# Mutating a minibinder against a hemerythrin-like protein

The target is a hemerythrin-like domain-containing protein from the Cyanobacteriota/Melainabacteria group.

Target sequence: MGENAQGDAHVVDMLRADHGQIRELLSRLEMADKAEQDRVLADLFLDLRIFSVLEQQFFYPSLSPIVDEKQILELGKELYFMLTLMLELESTYASEEPLQTTLAQLRVCFDQHVTKDEGLFKQMERWAVDCRSQLSIVADKMEVYRVELKQKLCRNFKAQCQNSFAPPALVHRRCA

Starting binder: MSEFDFLSPEERERAEKLVDEYFGELAEKLEKMKGRKVPRSLIRRLIYEAVFASGDDPEKVLKYLMENYSELIEDD

The predicted pose of the binder on its target:
Amino acid sequence: MGENAQGDAHVVDMLRADHGQIRELLSRLEMADKAEQDRVLADLFLDLRIFSVLEQQFFYPSLSPIVDEKQILELGKELYFMLTLMLELESTYASEEPLQTTLAQLRVCFDQHVTKDEGLFKQMERWAVDCRSQLSIVADKMEVYRVELKQKLCRNFKAQCQNSFAPPALVHRRCA
Amino acid sequence: MSEFDFLSPEERERAEKLVDEYFGELAEKLEKMKGRKVPRSLIRRLIYEAVFASGDDPEKVLKYLMENYSELIEDD
């Protein structure tokens, strides 16, 4: 509980962990052979979808006192664009050439997004001291919703498996 | 589609209304930018993803994306 008195740091720490996990998956996908690509794509898509929801529905709205609506919409646009690239990867992965081009676009877009998130973290530092309890509540809600989203997405996948065999890449250890 | 079976009936109905309203424009913009046809199922999934990701206001995200989509692919 004493470490949780860093509620503002908790939101930032969670999102930085997400940044690191997604960058790791991007790096693994860039180096993966064909046997591994499906698993890494499924992991990346799951993490990116959850990350997008957490930022769009919890984190960015909590910043409304210091970030105007247009800036929040720009960040949401970036997240949505990255998801469109993920869907392209998923639907056209049979051709190696489109996969590498789309993956390069996704890497650049994600790195730029991380830079913008880090700028927001710096803007929060002074403000967060004054709003610590509110940010702690946001962090708690994000963690609860992350668990719910992961269960929902994995439950939907398990239902598909029960009615037919699912690709191994979609049966993911993260559901456990 | 099956990937979105966890959405409520109301959310799926909302997504289908947005498909009716925005499918044509989104498809046109994506196909111009890609220089090729984009599968119908991908266009529909993009709209469903907006409902999933945006919560209470997916229409605002879709409108903003369609107004500025070409700018997103220029990363310099």

Every structure and every effect on binding described here is computed rather than measured.

## F6Q+A50Y

The variant F6Q+A50Y is a far poorer predicted binder than the starting design, which remains the reference. There, the binder's loop residue F6 rests against target K152 and L153, while A50, in binder helix 2, touches target Y80. The variant cannot be placed reliably on the target, so its new contacts are unknown. Glutamine may give up hydrophobic packing, or tyrosine may crowd Y80, but the effects cannot be separated.

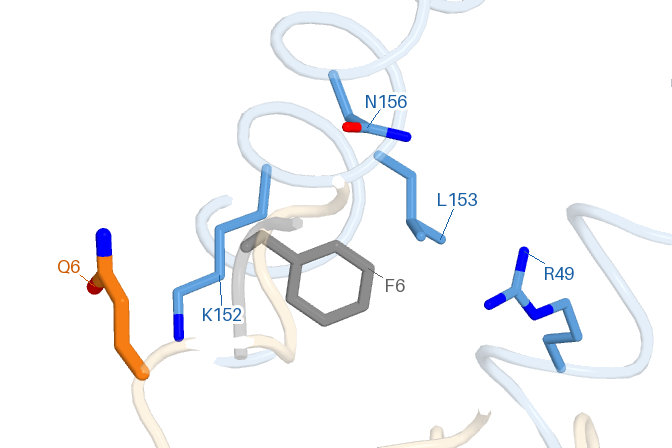
F6Q, overlaid on the reference pose, with the old side chain in gray, the new one in orange and target R49, K152, L153 and N156 in blue. The close-ups each come from a single predicted structure, whose polar contacts are dashed; the description keeps to bonds found in a majority of the models.

## A50R+Y69V

Combining A50R with Y69V is predicted to weaken binding greatly. In the reference, binder A50 meets target Y80, and Y69 in binder helix 3 meets target F81. Again, no dependable binding arrangement emerges. A long, charged arginine could be hard to accommodate beside Y80, though Y69V may share the responsibility. Neither mutation is kept.

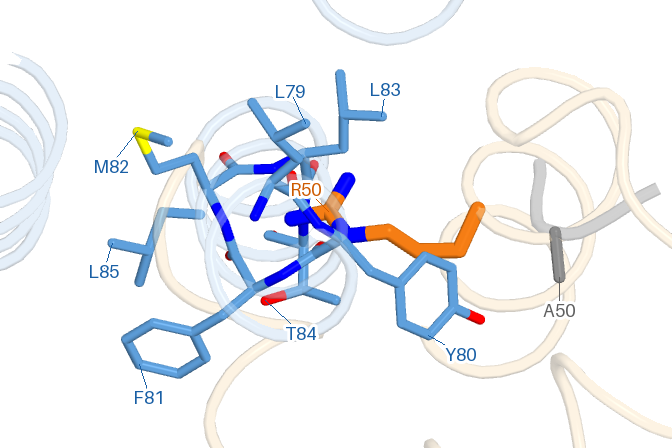
A50R, overlaid on the reference pose, near target Y80, F81 and T84.

## E49K

E49K, in binder helix 2, is predicted to impair binding severely and is discarded. The original glutamate forms a salt bridge with target R49, whereas the lysine variant has no trustworthy placement. The likely cause is charge reversal, which turns an attraction into repulsion between positive side chains.

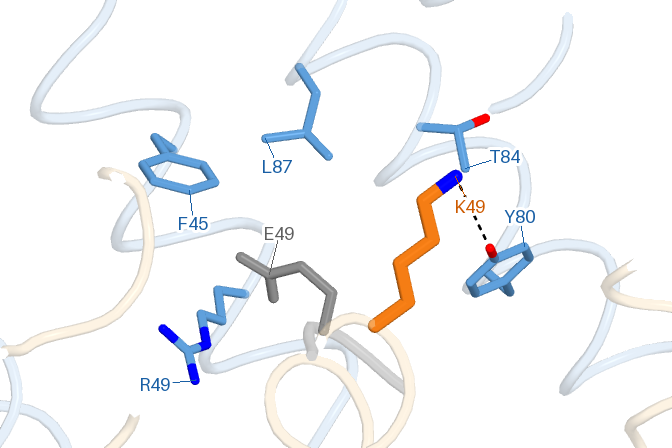
E49K with target F45, R49, Y80, T84 and L87.

## V61Q+Y69L

With V61Q+Y69L, both in helix 3, the design is a better predicted binder. Binder V61 lies against target Y80; Q61 instead hydrogen-bonds to the backbone of target L73 and fits against G76. Since glycine leaves the helix backbone accessible, this spot plausibly suits a longer side chain with an amide tip. Binder L69 makes no lasting contact to replace that of Y69 with target F81.

Elsewhere, binder R45 gains packing against target F45, and binder E71 forms a salt bridge with target K77. Neither mutation is tested alone, and they enter the new reference together.

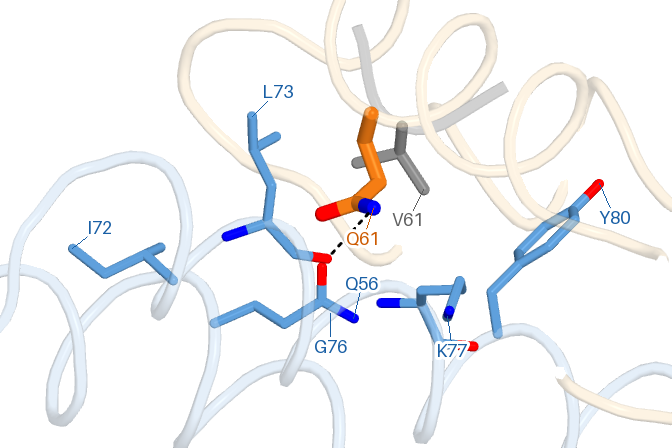
V61Q among target Q56, L73, G76, K77 and Y80.

## A50I

A50I is predicted to strengthen binding greatly. Like alanine, this helix 2 isoleucine sits against target Y80, and its backbone now also hydrogen-bonds to that residue. Nearby, binder L46 loses its own backbone hydrogen bond to Y80 and its contact with target L87, while packing against target R49 passes from binder F52 to E49. Binder M1 and L42 also reach target R155 and E88, respectively.

A branched hydrocarbon probably covers the tyrosine ring more fully than a methyl group does. The position evidently has room for more than alanine, despite the earlier pairs containing tyrosine or arginine. A50I joins the reference.

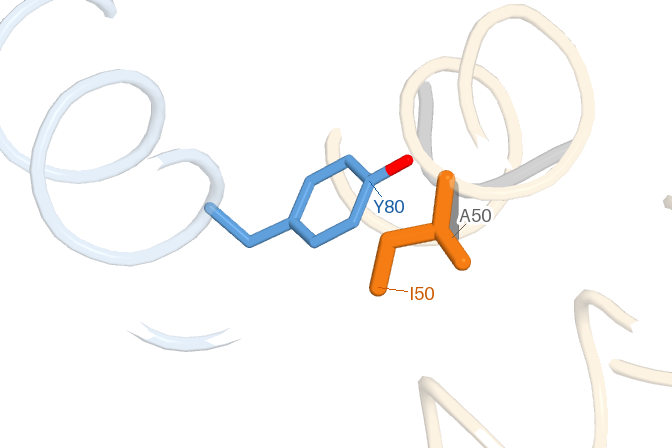
A50I beside target Y80.

## S54L

The S54L variant is a much poorer predicted binder and is dropped. S54, in the loop after binder helix 2, hydrogen-bonds to target Y80 through both its side chain and its backbone. Leucine has no hydroxyl and leans on target Q56 instead. The backbone bond from binder I50 to Y80 also disappears, along with packing of binder A53 on target V53 and binder M1 on target R155. The small polar serine appears to organize this turn around Y80.

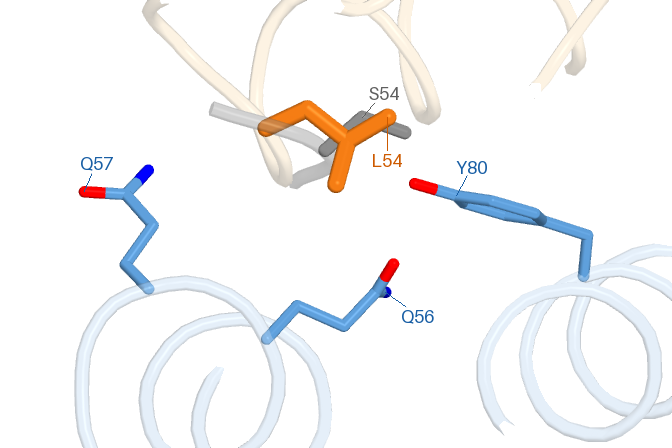
S54L with target Q56, Q57 and Y80.

## A53S

Predicted binding is essentially unchanged by A53S, at the end of binder helix 2. Serine retains alanine's backbone hydrogen bond to target Q57 and its contact with Y80, but no longer touches V53. Binder M1 also leaves target R155. The added hydroxyl finds no evident partner, and the reference keeps alanine.

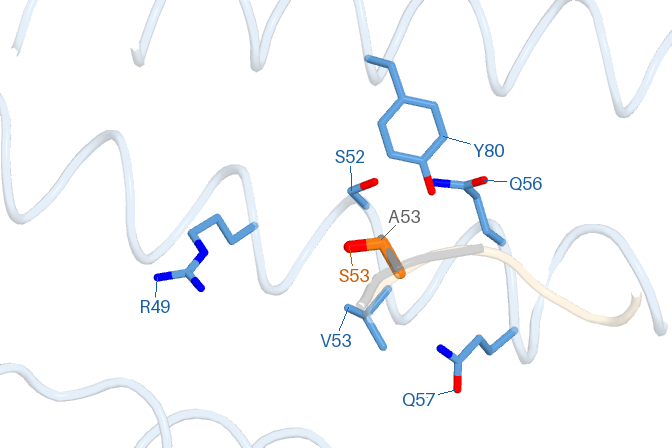
A53S near target V53, Q56, Q57 and Y80.

## P39L+S54L

Together, the loop mutations P39L+S54L are predicted to impair binding heavily, and neither is retained. Binder P39 rests on target Y93, whereas L39 only grazes S91. Binder L54 again trades hydrogen bonding with target Y80 for contact with Q56, and the same I50 and M1 contacts vanish from the binder. S54L alone already causes a large predicted loss, so it could account for this one, leaving the role of P39L unclear.

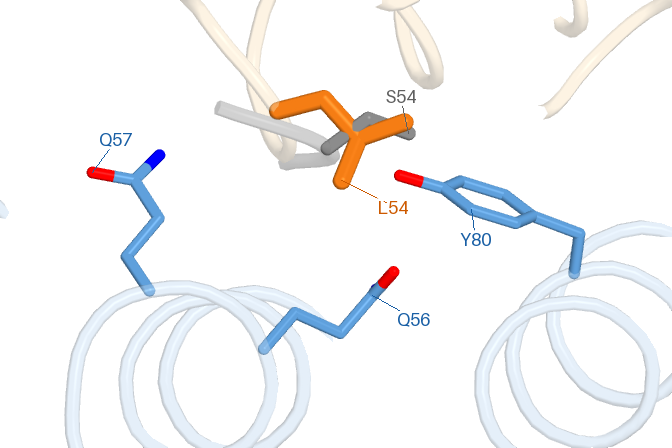
S54L in the P39L+S54L variant, with target Q56, Q57 and Y80.

## A53G

A53G is predicted to improve binding and is carried forward. Glycine preserves the backbone hydrogen bond to target Q57 while giving up alanine's packing on V53 and Y80. Binder L46 now settles against Y80, although binder I50 loses its backbone bond there and M1 parts from target R155.

Removing the methyl group may let the end of helix 2 seat differently, but the contacts only partly explain the gain. The result also suggests that the lost I50 and M1 contacts are not the main problem with S54L.

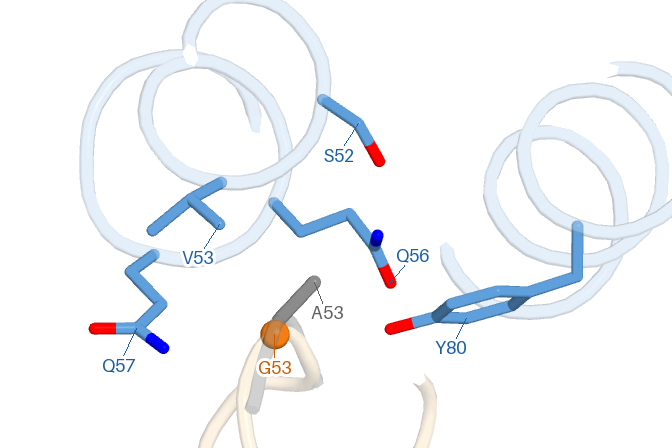
A53G with target S52, V53, Q56, Q57 and Y80.

## F52L

F52L makes little difference to predicted binding, so helix 2 keeps its phenylalanine. The ring lies against target V53, L149 and L153. Leucine holds on to V53 and the backbone bond to target Q57, but touches K152 in place of the leucines. Binder E11 gains a salt bridge with K152 as binder F6 loses contact there, and the backbone bond from binder S54 to Q57 disappears. These gains and losses may roughly cancel.

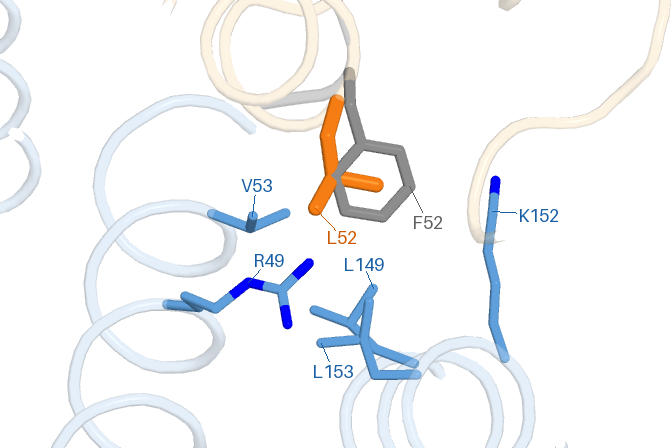
F52L among target V53, L149, K152 and L153.

## K34L+N68A

The pair K34L+N68A yields a far poorer predicted binder and is set aside. K34, in binder helix 1, lies along target E88 and forms a salt bridge with it; leucine merely brushes target L85 and E88. In binder helix 3, A68 still touches target K77 as N68 does. However, binder Y64 shifts to target K70, losing its hydrogen bond to E74 and its packing on K77, and binder S54 loses its backbone bond to target Q57. The missing charge pair is a plausible cause, but N68A may contribute by unsettling helix 3.

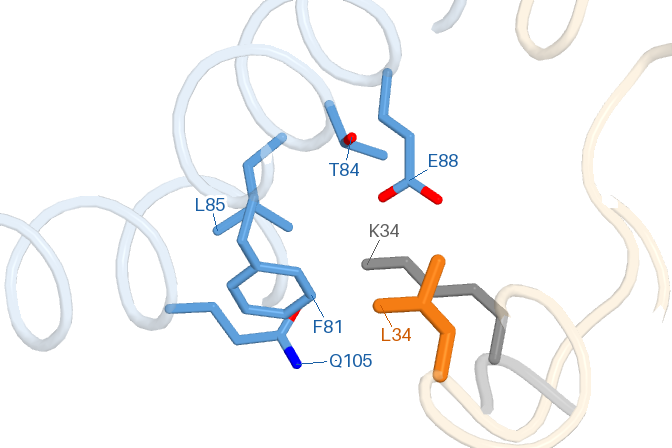
K34L near target F81, T84, L85 and E88.

## L65M

With L65M in helix 3, the design is about as good a predicted binder as the reference. Leucine contacts target K77, and the flexible methionine reaches Y80 as well. The extra contact brings no clear benefit, perhaps because the binder already covers Y80 well. The mutation is not adopted.

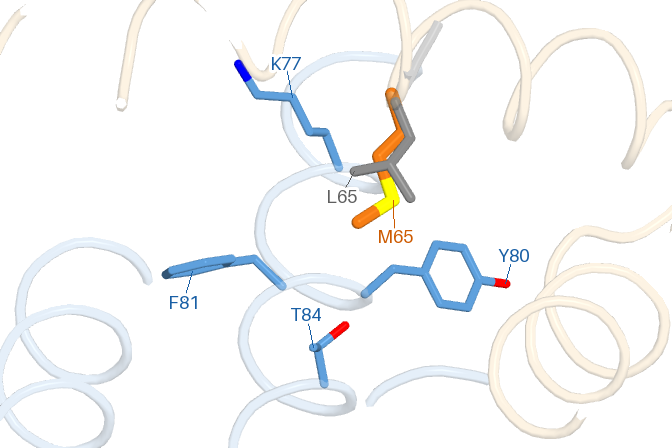
L65M with target K77, Y80, F81 and T84.

## P39L+L65M

P39L+L65M is predicted to weaken binding, so the reference stands. Binder M65 again touches target K77 and Y80. Binder P39 has no persistent target contact in this reference, and L39 only skims target S91. The backbone bond from binder S54 to target Q57 is also lost.

Because L65M alone is neutral, suspicion falls on P39L, at least in this combination. Its direct contacts explain little, but proline may help hold the loop in shape.

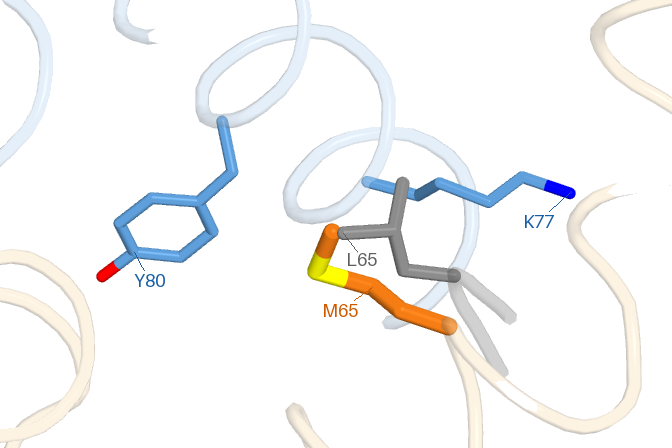
L65M in the P39L+L65M variant, beside target K77 and Y80.

## L42I

The helix 2 mutation L42I leaves predicted binding about level and is not kept. Leucine touches target L87 and E88, while isoleucine touches only L87. Preserving that hydrophobic contact seems sufficient, even with the side chain branching at a different carbon.

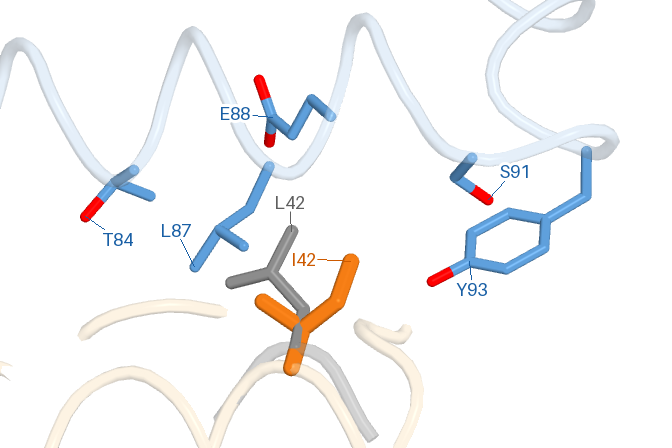
L42I near target L87, E88, S91 and Y93.

## F52W+Q61K

The F52W+Q61K variant is a poorer predicted binder and is rejected. In binder helix 2, tryptophan reproduces phenylalanine's contacts with target V53, L149, L153 and Q57. In helix 3, lysine stays against target Y80 and hydrogen-bonds to Q56, but abandons glutamine's bond to the L73 backbone and its packing on L73 and G76.

Binder L46 also loses target Y80, and binder R45 moves away from both target F45 and the similarly charged R49. The contact changes point toward Q61K, although the bulkier tryptophan could also displace helix 2.

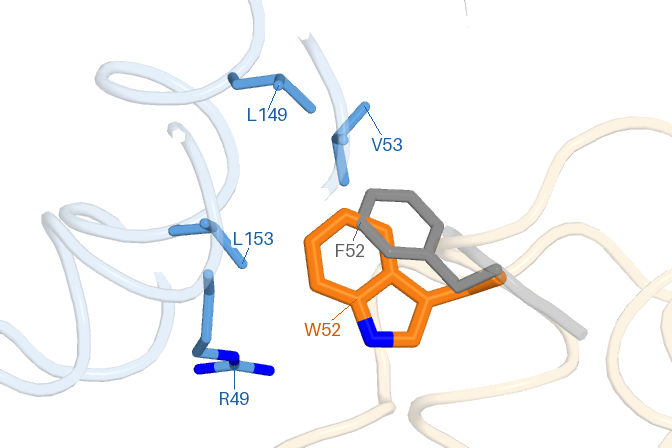
F52W with target R49, V53, L149 and L153.

## K60N

K60N, in binder helix 3, is predicted neither to strengthen nor to weaken binding appreciably. Lysine's salt bridge with target E69 becomes a hydrogen bond from asparagine, and contact with target L73 persists. A neutral polar partner appears adequate here. The reference retains K60.

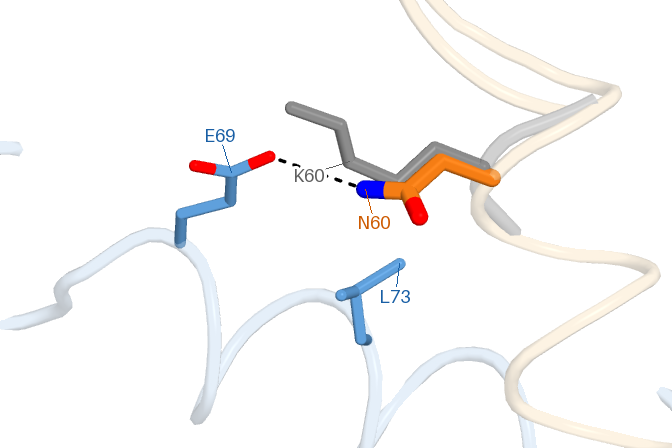
K60N beside target E69 and L73.

## The resulting design and what the target wants

The best design carries A50I+A53G+V61Q+Y69L and is a far better predicted binder than the starting design.

Final binder: MSEFDFLSPEERERAEKLVDEYFGELAEKLEKMKGRKVPRSLIRRLIYEIVFGSGDDPEKQLKYLMENLSELIEDD

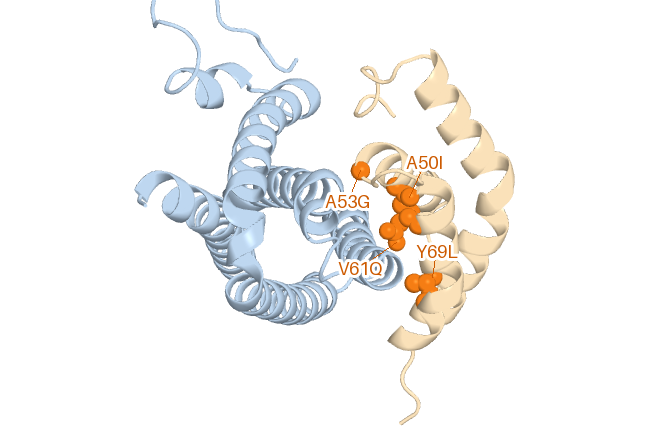
The final complex, with the target in pale blue, the binder in pale orange and side chains that differ from the start as orange spheres.

The predictions favor a binder that surrounds target Y80 with both hydrophobic and polar groups: aliphatic side chains at binder positions 46 and 50, particularly I50, and a hydrogen-bonding serine at 54. Glycine is preferred at 53, where the backbone alone engages target Q57. Binder Q61 suits the surface at target L73 and G76, though its support comes only from paired mutations.

Around this core, the modelled interface pairs acidic binder E49 with target R49 and basic binder K34 with target E88, while binder Y64 spans target L73, E74 and K77. Binder positions 42, 52 and 65 tolerate the conservative hydrophobic swaps tried singly, and position 60 accepts either lysine or asparagine opposite target E69.

The predictions argue most clearly against reversing the charge at binder position 49 or putting leucine at 54. Paired mutations also advise caution with tyrosine or arginine at 50, leucine at 34 or 39, glutamine at 6 and lysine at 61.